# Weighing substitutions in a minibinder against isoprenyl transferase

The starting design was an 83-residue minibinder that lay against a mostly helical, arginine-rich surface of isoprenyl transferase. Every structure and binding outcome described here was computed, not measured.

Target sequence: MAAEENSPSAGAQGRSAEAPPPLHVAVVMDGNGRWAKRRGLPRSLGHRAGVEALKRTVSAAPDLNIRWLTVFGFSTENWSRPAAEVAELMALPKRYFESDIARLEREGVRVRVIGRREGLSPELVKLVEDAQARTAHNDRFFLNIAFNYGGQADIADAARRFAEDVAAGRARPEELTEQLFASHLATADSPAPDVIIRPSGEQRLSNFLLWEAAYAELVFQDVLWPDYGAEHLKAALQVFAGRDRRYGAVVADDVLAAG

Starting design: MRTAWVRFRWGDRVFEIRVEAEYFQGARAYVEKNPKGRDVLVLAGRDERGRRVVDRFDPQSEDETFEDFLELLRREGYLRRVA

In silico complex, binder last:
Amino acid sequence: MAAEENSPSAGAQGRSAEAPPPLHVAVVMDGNGRWAKRRGLPRSLGHRAGVEALKRTVSAAPDLNIRWLTVFGFSTENWSRPAAEVAELMALPKRYFESDIARLEREGVRVRVIGRREGLSPELVKLVEDAQARTAHNDRFFLNIAFNYGGQADIADAARRFAEDVAAGRARPEELTEQLFASHLATADSPAPDVIIRPSGEQRLSNFLLWEAAYAELVFQDVLWPDYGAEHLKAALQVFAGRDRRYGAVVADDVLAAG
Amino acid sequence: MRTAWVRFRWGDRVFEIRVEAEYFQGARAYVEKNPKGRDVLVLAGRDERGRRVVDRFDPQSEDETFEDFLELLRREGYLRRVA
């Protein structure tokens, strides 16, 4: 019999349907301050609740076919916030790693902290480097934490690294391709994200993963980050999956119902 | 935005925590043990739409005591001791 050109019967030919490829999901951890303000609580409690949301999200991600999770924790623009808030934000990696690093290591998670080290205390730099070193051998799940990160800064740094290679005779300008440029980005060890999620009602990237976003689905949700959990992550992935659905001759009523 | 002070007990001490009254309608505060036996503050009430809200504040680290947590709140002006 001739090969099945219309492939709806892939399993009928003794071939099973291929499992979908694992995903890279990126999330902006936004809304901690608003969450606290709405409750009349101090901002620091919003940050604590946000760390718990991170733990839940990391725990849920593998069961949702996510293998790479990138989260935006502190931007290069956040330095302009009041000094007390900056200090609170600088303490959050310590809270997360003291709580979870042993579990992450044991469960096969590789941790990378992407972003600039300049401006961070020596204690925080050591904490970050130790978390990366402890988990460097793991390959079950990849967690990227963007801290002191800016997409424009990362692109500028990648350009600087290439220019230094040229000045040192290790490269020529005409050798630059999109692939070579991307190899200098902080995210070079991960595939491009499939989905970039921003909770808390804002509809913008805010300097997150600017190069990497070129083909990512952008999903915006109203839930504030401290309330984020497995159900919200699943809902965002359903938006992503629905984008690929074929309508054929059927009226597209399902899209309208999704709102 | 209206604030309210919500009372809770920890051992033989009594405190009040500051919250937003319109968000925490019928607010209660209390201390309970989490699964690891650690004291945690719980805030419960109903939001402005009448839905139940329960927020729990587990320790940040193995070394953080409940007294450290209360001191954080006190320094920021959100806690006072009343007995």

The binder's Glu20, Tyr23, Phe24 and Asp55 gathered around target Arg39. Its Phe57, Phe69 and Leu73 covered target Leu45, while its Tyr78 rested on the target loop from Gly40 to Pro42. Binder Gln60 and Glu64 both reached target Arg48.

Each step made one substitution in the reference, meaning the best design so far. The starting design was the first reference.

## Step 1: E64Q

In summary, E64Q was a large predicted setback. Glu64, in a binder loop, had formed a salt bridge with target Arg48, and with glutamine there the binder could not be placed reliably. Glutamine is similar in size but neutral, which suggested that the charge mattered. Glu64 was kept.

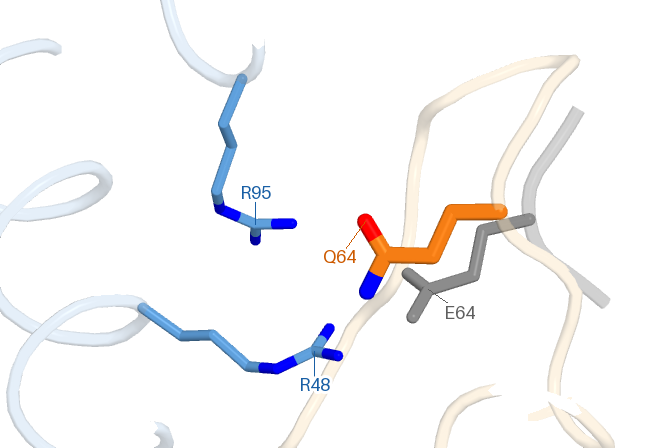
E64Q laid onto the reference pose near target Arg48 and Arg95, with the old side chain gray, the new one orange and target residues blue. In every panel, a dashed line is a polar contact in that particular model; the discussion ignores those that don't recur across predictions.

## Step 2: E64R

Modeling suggested that E64R greatly loosened binding relative to the reference. Again no dependable pose emerged. Arginine might repel target Arg48, but since neutral glutamine also fared badly, loss of the salt bridge was the simpler explanation for both. The reference stood.

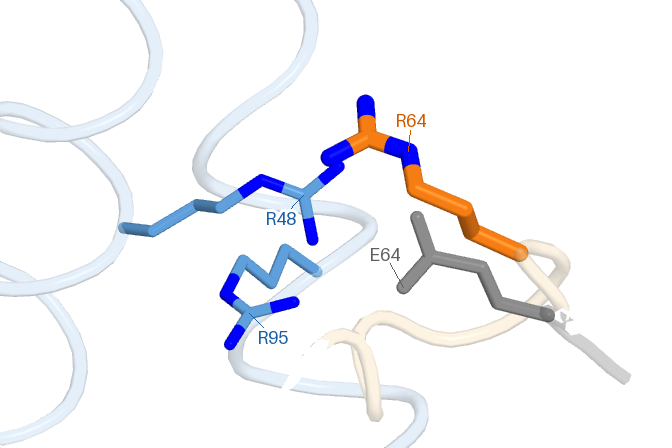
E64R superimposed on the reference pose, with target Arg48 and Arg95.

## Step 3: V53E

On this prediction, V53E left binding about the same. Val53, on binder strand 5, had only grazed target Arg39. Glutamate formed a salt bridge with that arginine but also sat near target Asp227, so attraction and repulsion may have canceled. The substitution was not carried forward.

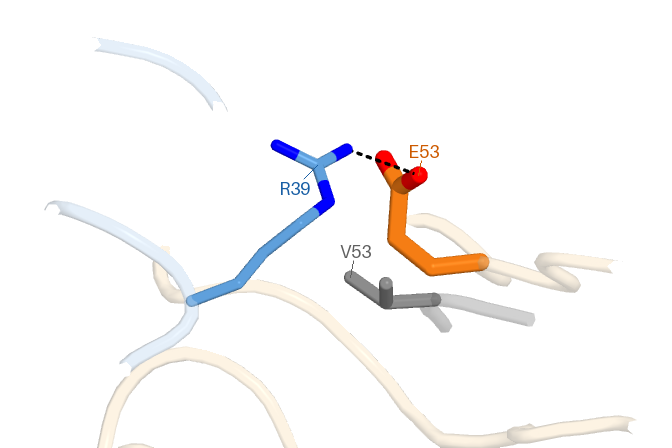
V53E beside target Arg39.

## Step 4: Y78W

The Y78W mutant was expected to bind far less avidly than the reference. Tyr78, in a binder loop, had lain against target Gly40, Leu41 and Pro42. The larger tryptophan ring may not have fitted there, although the variant's placement was too uncertain to show this. Tyrosine stayed.

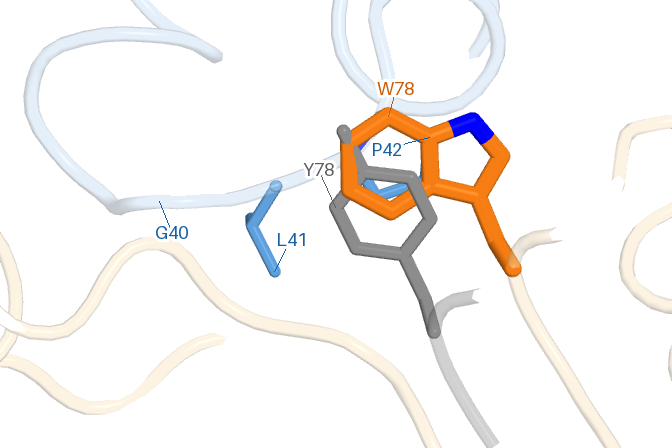
Y78W with target Gly40, Leu41 and Pro42.

## Step 5: L72E

L72E was flagged as a possible gain in predicted affinity. Leu72, on binder helix 1, had made only glancing contact with target Ser44 and Arg48. Glutamate hydrogen-bonded to Ser44 and formed salt bridges with target Arg48 and Arg95. An acid apparently suited this polar, positively charged patch better than a hydrocarbon did. The variant became the reference.

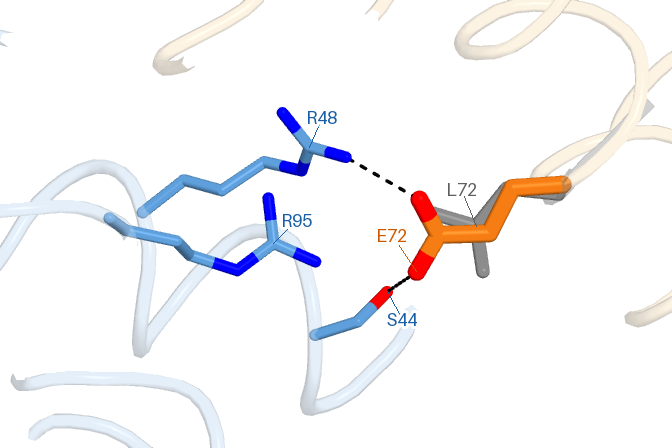
L72E among target Ser44, Arg48 and Arg95.

## Step 6: F69E

Evaluating F69E pointed to much poorer predicted binding. Phe69, also on binder helix 1, had nestled against target Leu45 and Arg48, and the variant gave no trustworthy pose. Even with an arginine nearby, glutamate probably could not replace the ring's nonpolar contact with the leucine. Phe69 was retained.

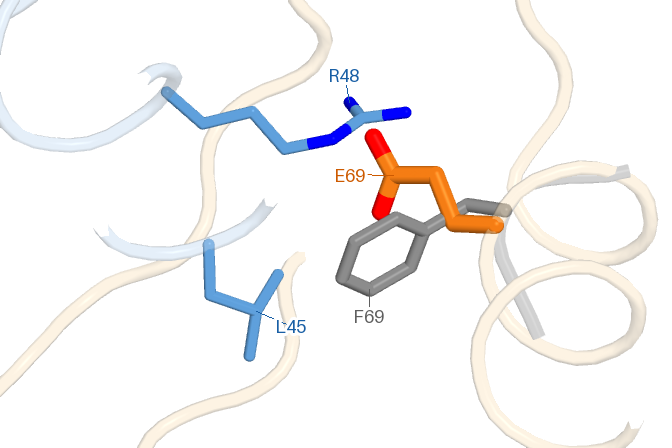
F69E overlaid on the reference pose, with target Leu45 and Arg48.

## Step 7: F24A

F24A amounted to a predicted setback. Phe24, in a binder loop, had leaned on target Arg39, whereas alanine made no consistent contact. Neighboring binder Tyr23 also lost its packing against target Arg38, so the phenylalanine may have helped position the loop. The reference was unchanged.

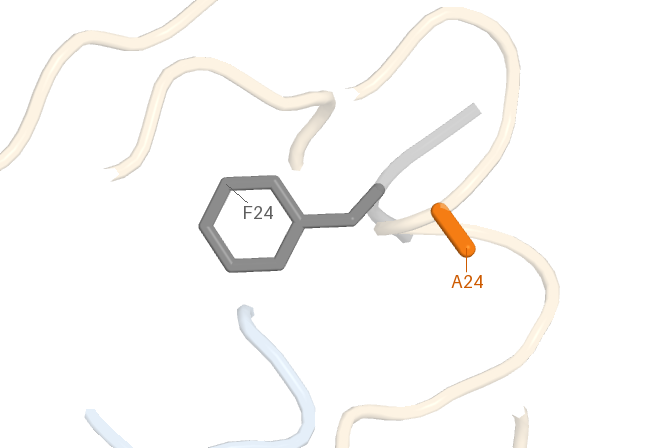
F24A, with the previous binder laid onto the new pose and no target residue near enough to draw.

## Step 8: Y78M

The modeled complex suggested that Y78M loosened binding. Methionine still touched target Leu41 and Pro42, but not Gly40. Binder Leu73 also lost its packing against Pro42, and binder Glu76 its hydrogen bond to target Ser44. Together with Y78W, this implied that tyrosine's particular shape suited the site, and it was kept.

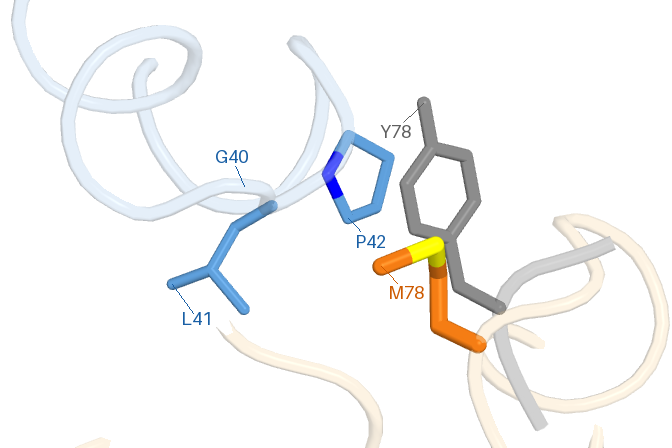
Y78M with target Gly40, Leu41 and Pro42.

## Step 9: D55V

D55V was predicted to make binding weaker. Asp55, on binder strand 5, had contacted target Trp35 and formed a salt bridge with target Arg39, though close to the target's acidic Asp227. Valine kept only the Trp35 contact, and binder Phe57 lost its own packing there. These losses seemed to outweigh any relief from repulsion, and Asp55 stayed.

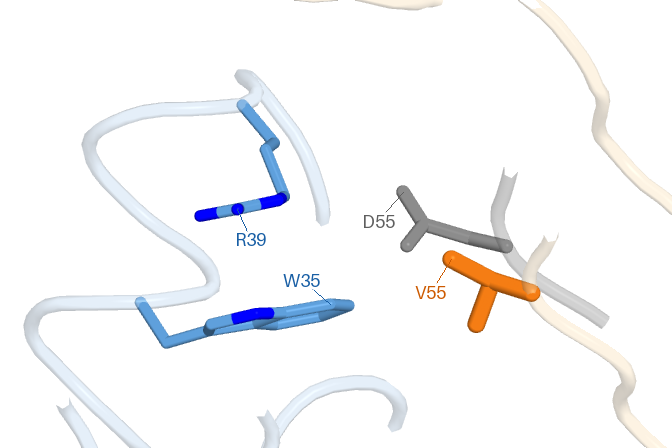
D55V beside target Trp35 and Arg39.

## Step 10: Q60V

The Q60V mutant was expected to bind less avidly than the reference. From a binder loop, Gln60 had touched target Arg48, Val51 and Arg95 and hydrogen-bonded to target Glu52 and the Arg48 backbone. Valine retained only the contact with Arg95. Its short side chain cannot form hydrogen bonds, which probably explained the loss. The variant was set aside.

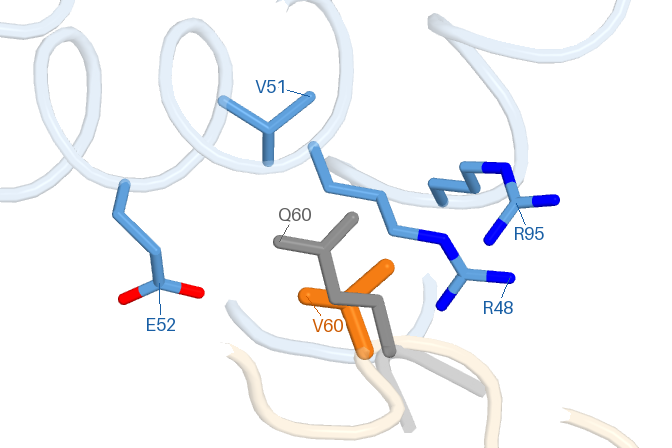
Q60V among target Arg48, Val51, Glu52 and Arg95.

## Step 11: E76R

E76R was flagged as a possible large loss of predicted affinity. Glu76, on binder helix 1, had touched target Pro42 and hydrogen-bonded to target Ser44, while lying near the like charge of target Glu88. Arginine paired with Glu88 but gave up the other contacts, and binder Glu72 lost its salt bridge to target Arg95. The new pairing apparently cost more than it returned. Glu76 remained.

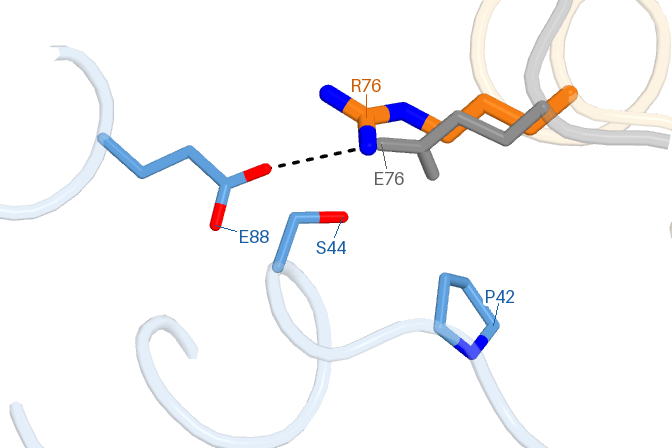
E76R with target Pro42, Ser44 and Glu88.

## Step 12: E20N

Evaluating E20N pointed to far better predicted binding. Glu20, on binder strand 2, had rested against target Arg39, with a hydrogen bond joining their backbones. Asparagine preserved these contacts and added a hydrogen bond to the backbone of target Arg38. An amide can donate to a backbone carbonyl, as a carboxylate cannot, which plausibly explained the gain. This variant, still carrying L72E, became the reference.

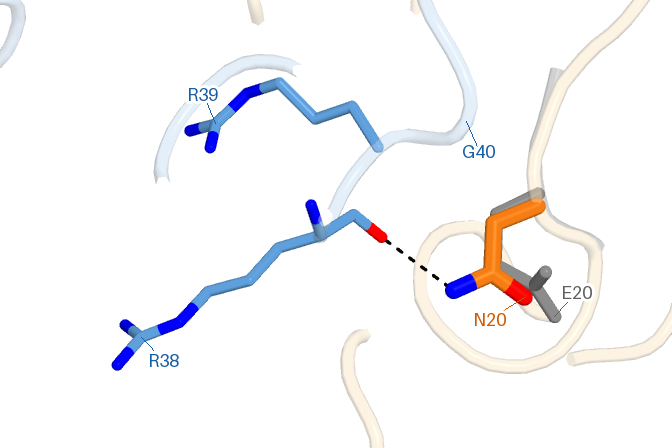
E20N alongside target Arg38, Arg39 and Gly40.

## Step 13: D58P

D58P amounted to a predicted improvement. In the reference, binder loop residue Asp58 had hydrogen-bonded through its backbone to target Arg48. Proline instead settled against target Glu52. It may have stiffened the loop, and it removed a negative charge that had lain near Glu52 in the starting design. D58P joined L72E and E20N in the reference.

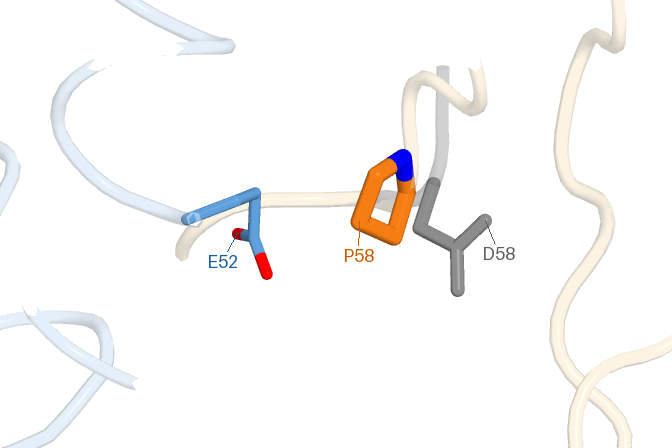
D58P beside target Glu52.

## Step 14: F57L

The modeled complex suggested that F57L loosened binding. Phe57, on binder strand 5, had pressed against target Trp35 and Leu45, whereas leucine only brushed those residues and Leu41. Elsewhere, binder Met1 gained contact with target Gly40, and the backbone of binder Gln60 hydrogen-bonded to target Ser99. These additions apparently did not make up for the missing ring, and Phe57 was kept.

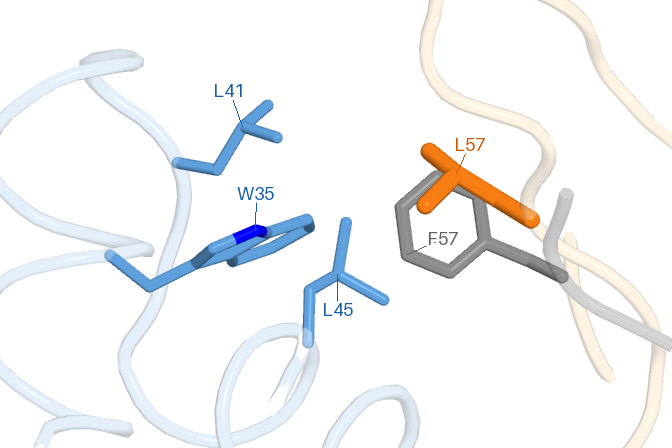
F57L with target Trp35, Leu41 and Leu45.

## The final design: E20N, D58P and L72E

The best design of the series carried E20N, D58P and L72E. It ranked far above the starting design, and its interface was predicted with confidence.

Final design: MRTAWVRFRWGDRVFEIRVNAEYFQGARAYVEKNPKGRDVLVLAGRDERGRRVVDRFPPQSEDETFEDFLEELRREGYLRRVA

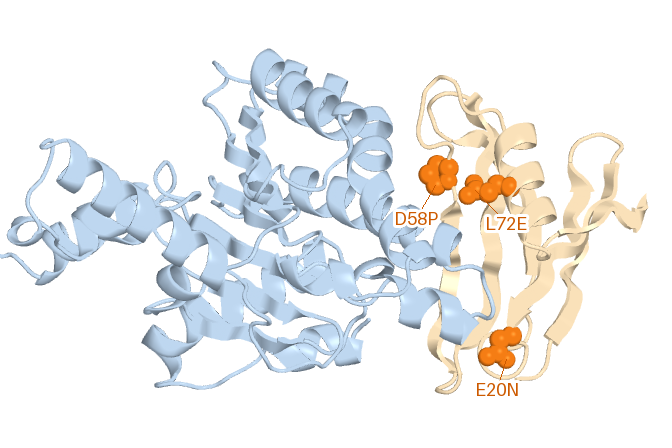
The whole final complex, with the target pale blue, the binder pale orange and the side chains that differ from the start as orange spheres.

## What this target wants from a binder

The predictions favored acidic binder residues facing the target's arginines: Asp55 at Arg39, Glu64 at Arg48, and Glu72 at Arg48 and Arg95. They also preferred glutamate to arginine at binder position 76, beside target Pro42 and Ser44. Where target backbone was within reach, they favored the amides of binder Asn20 and Gln60, and next to target Glu52 they favored proline at position 58.

The binder's aromatic rings supplied much of the modeled packing, with Phe57 and Phe69 around target Leu45 and Tyr78 on target Leu41 and Pro42. Binder Phe24 was also preferred to alanine, although it was not among the final design's contacts.

The predictions argued against shrinking or replacing those rings, enlarging Tyr78, shortening Gln60, or removing the negative charge at binder positions 55, 64 and 76. A new salt bridge alone was not enough, as V53E and E76R illustrated. Added polar contacts were favored when they matched the local chemistry and left the surrounding interface intact.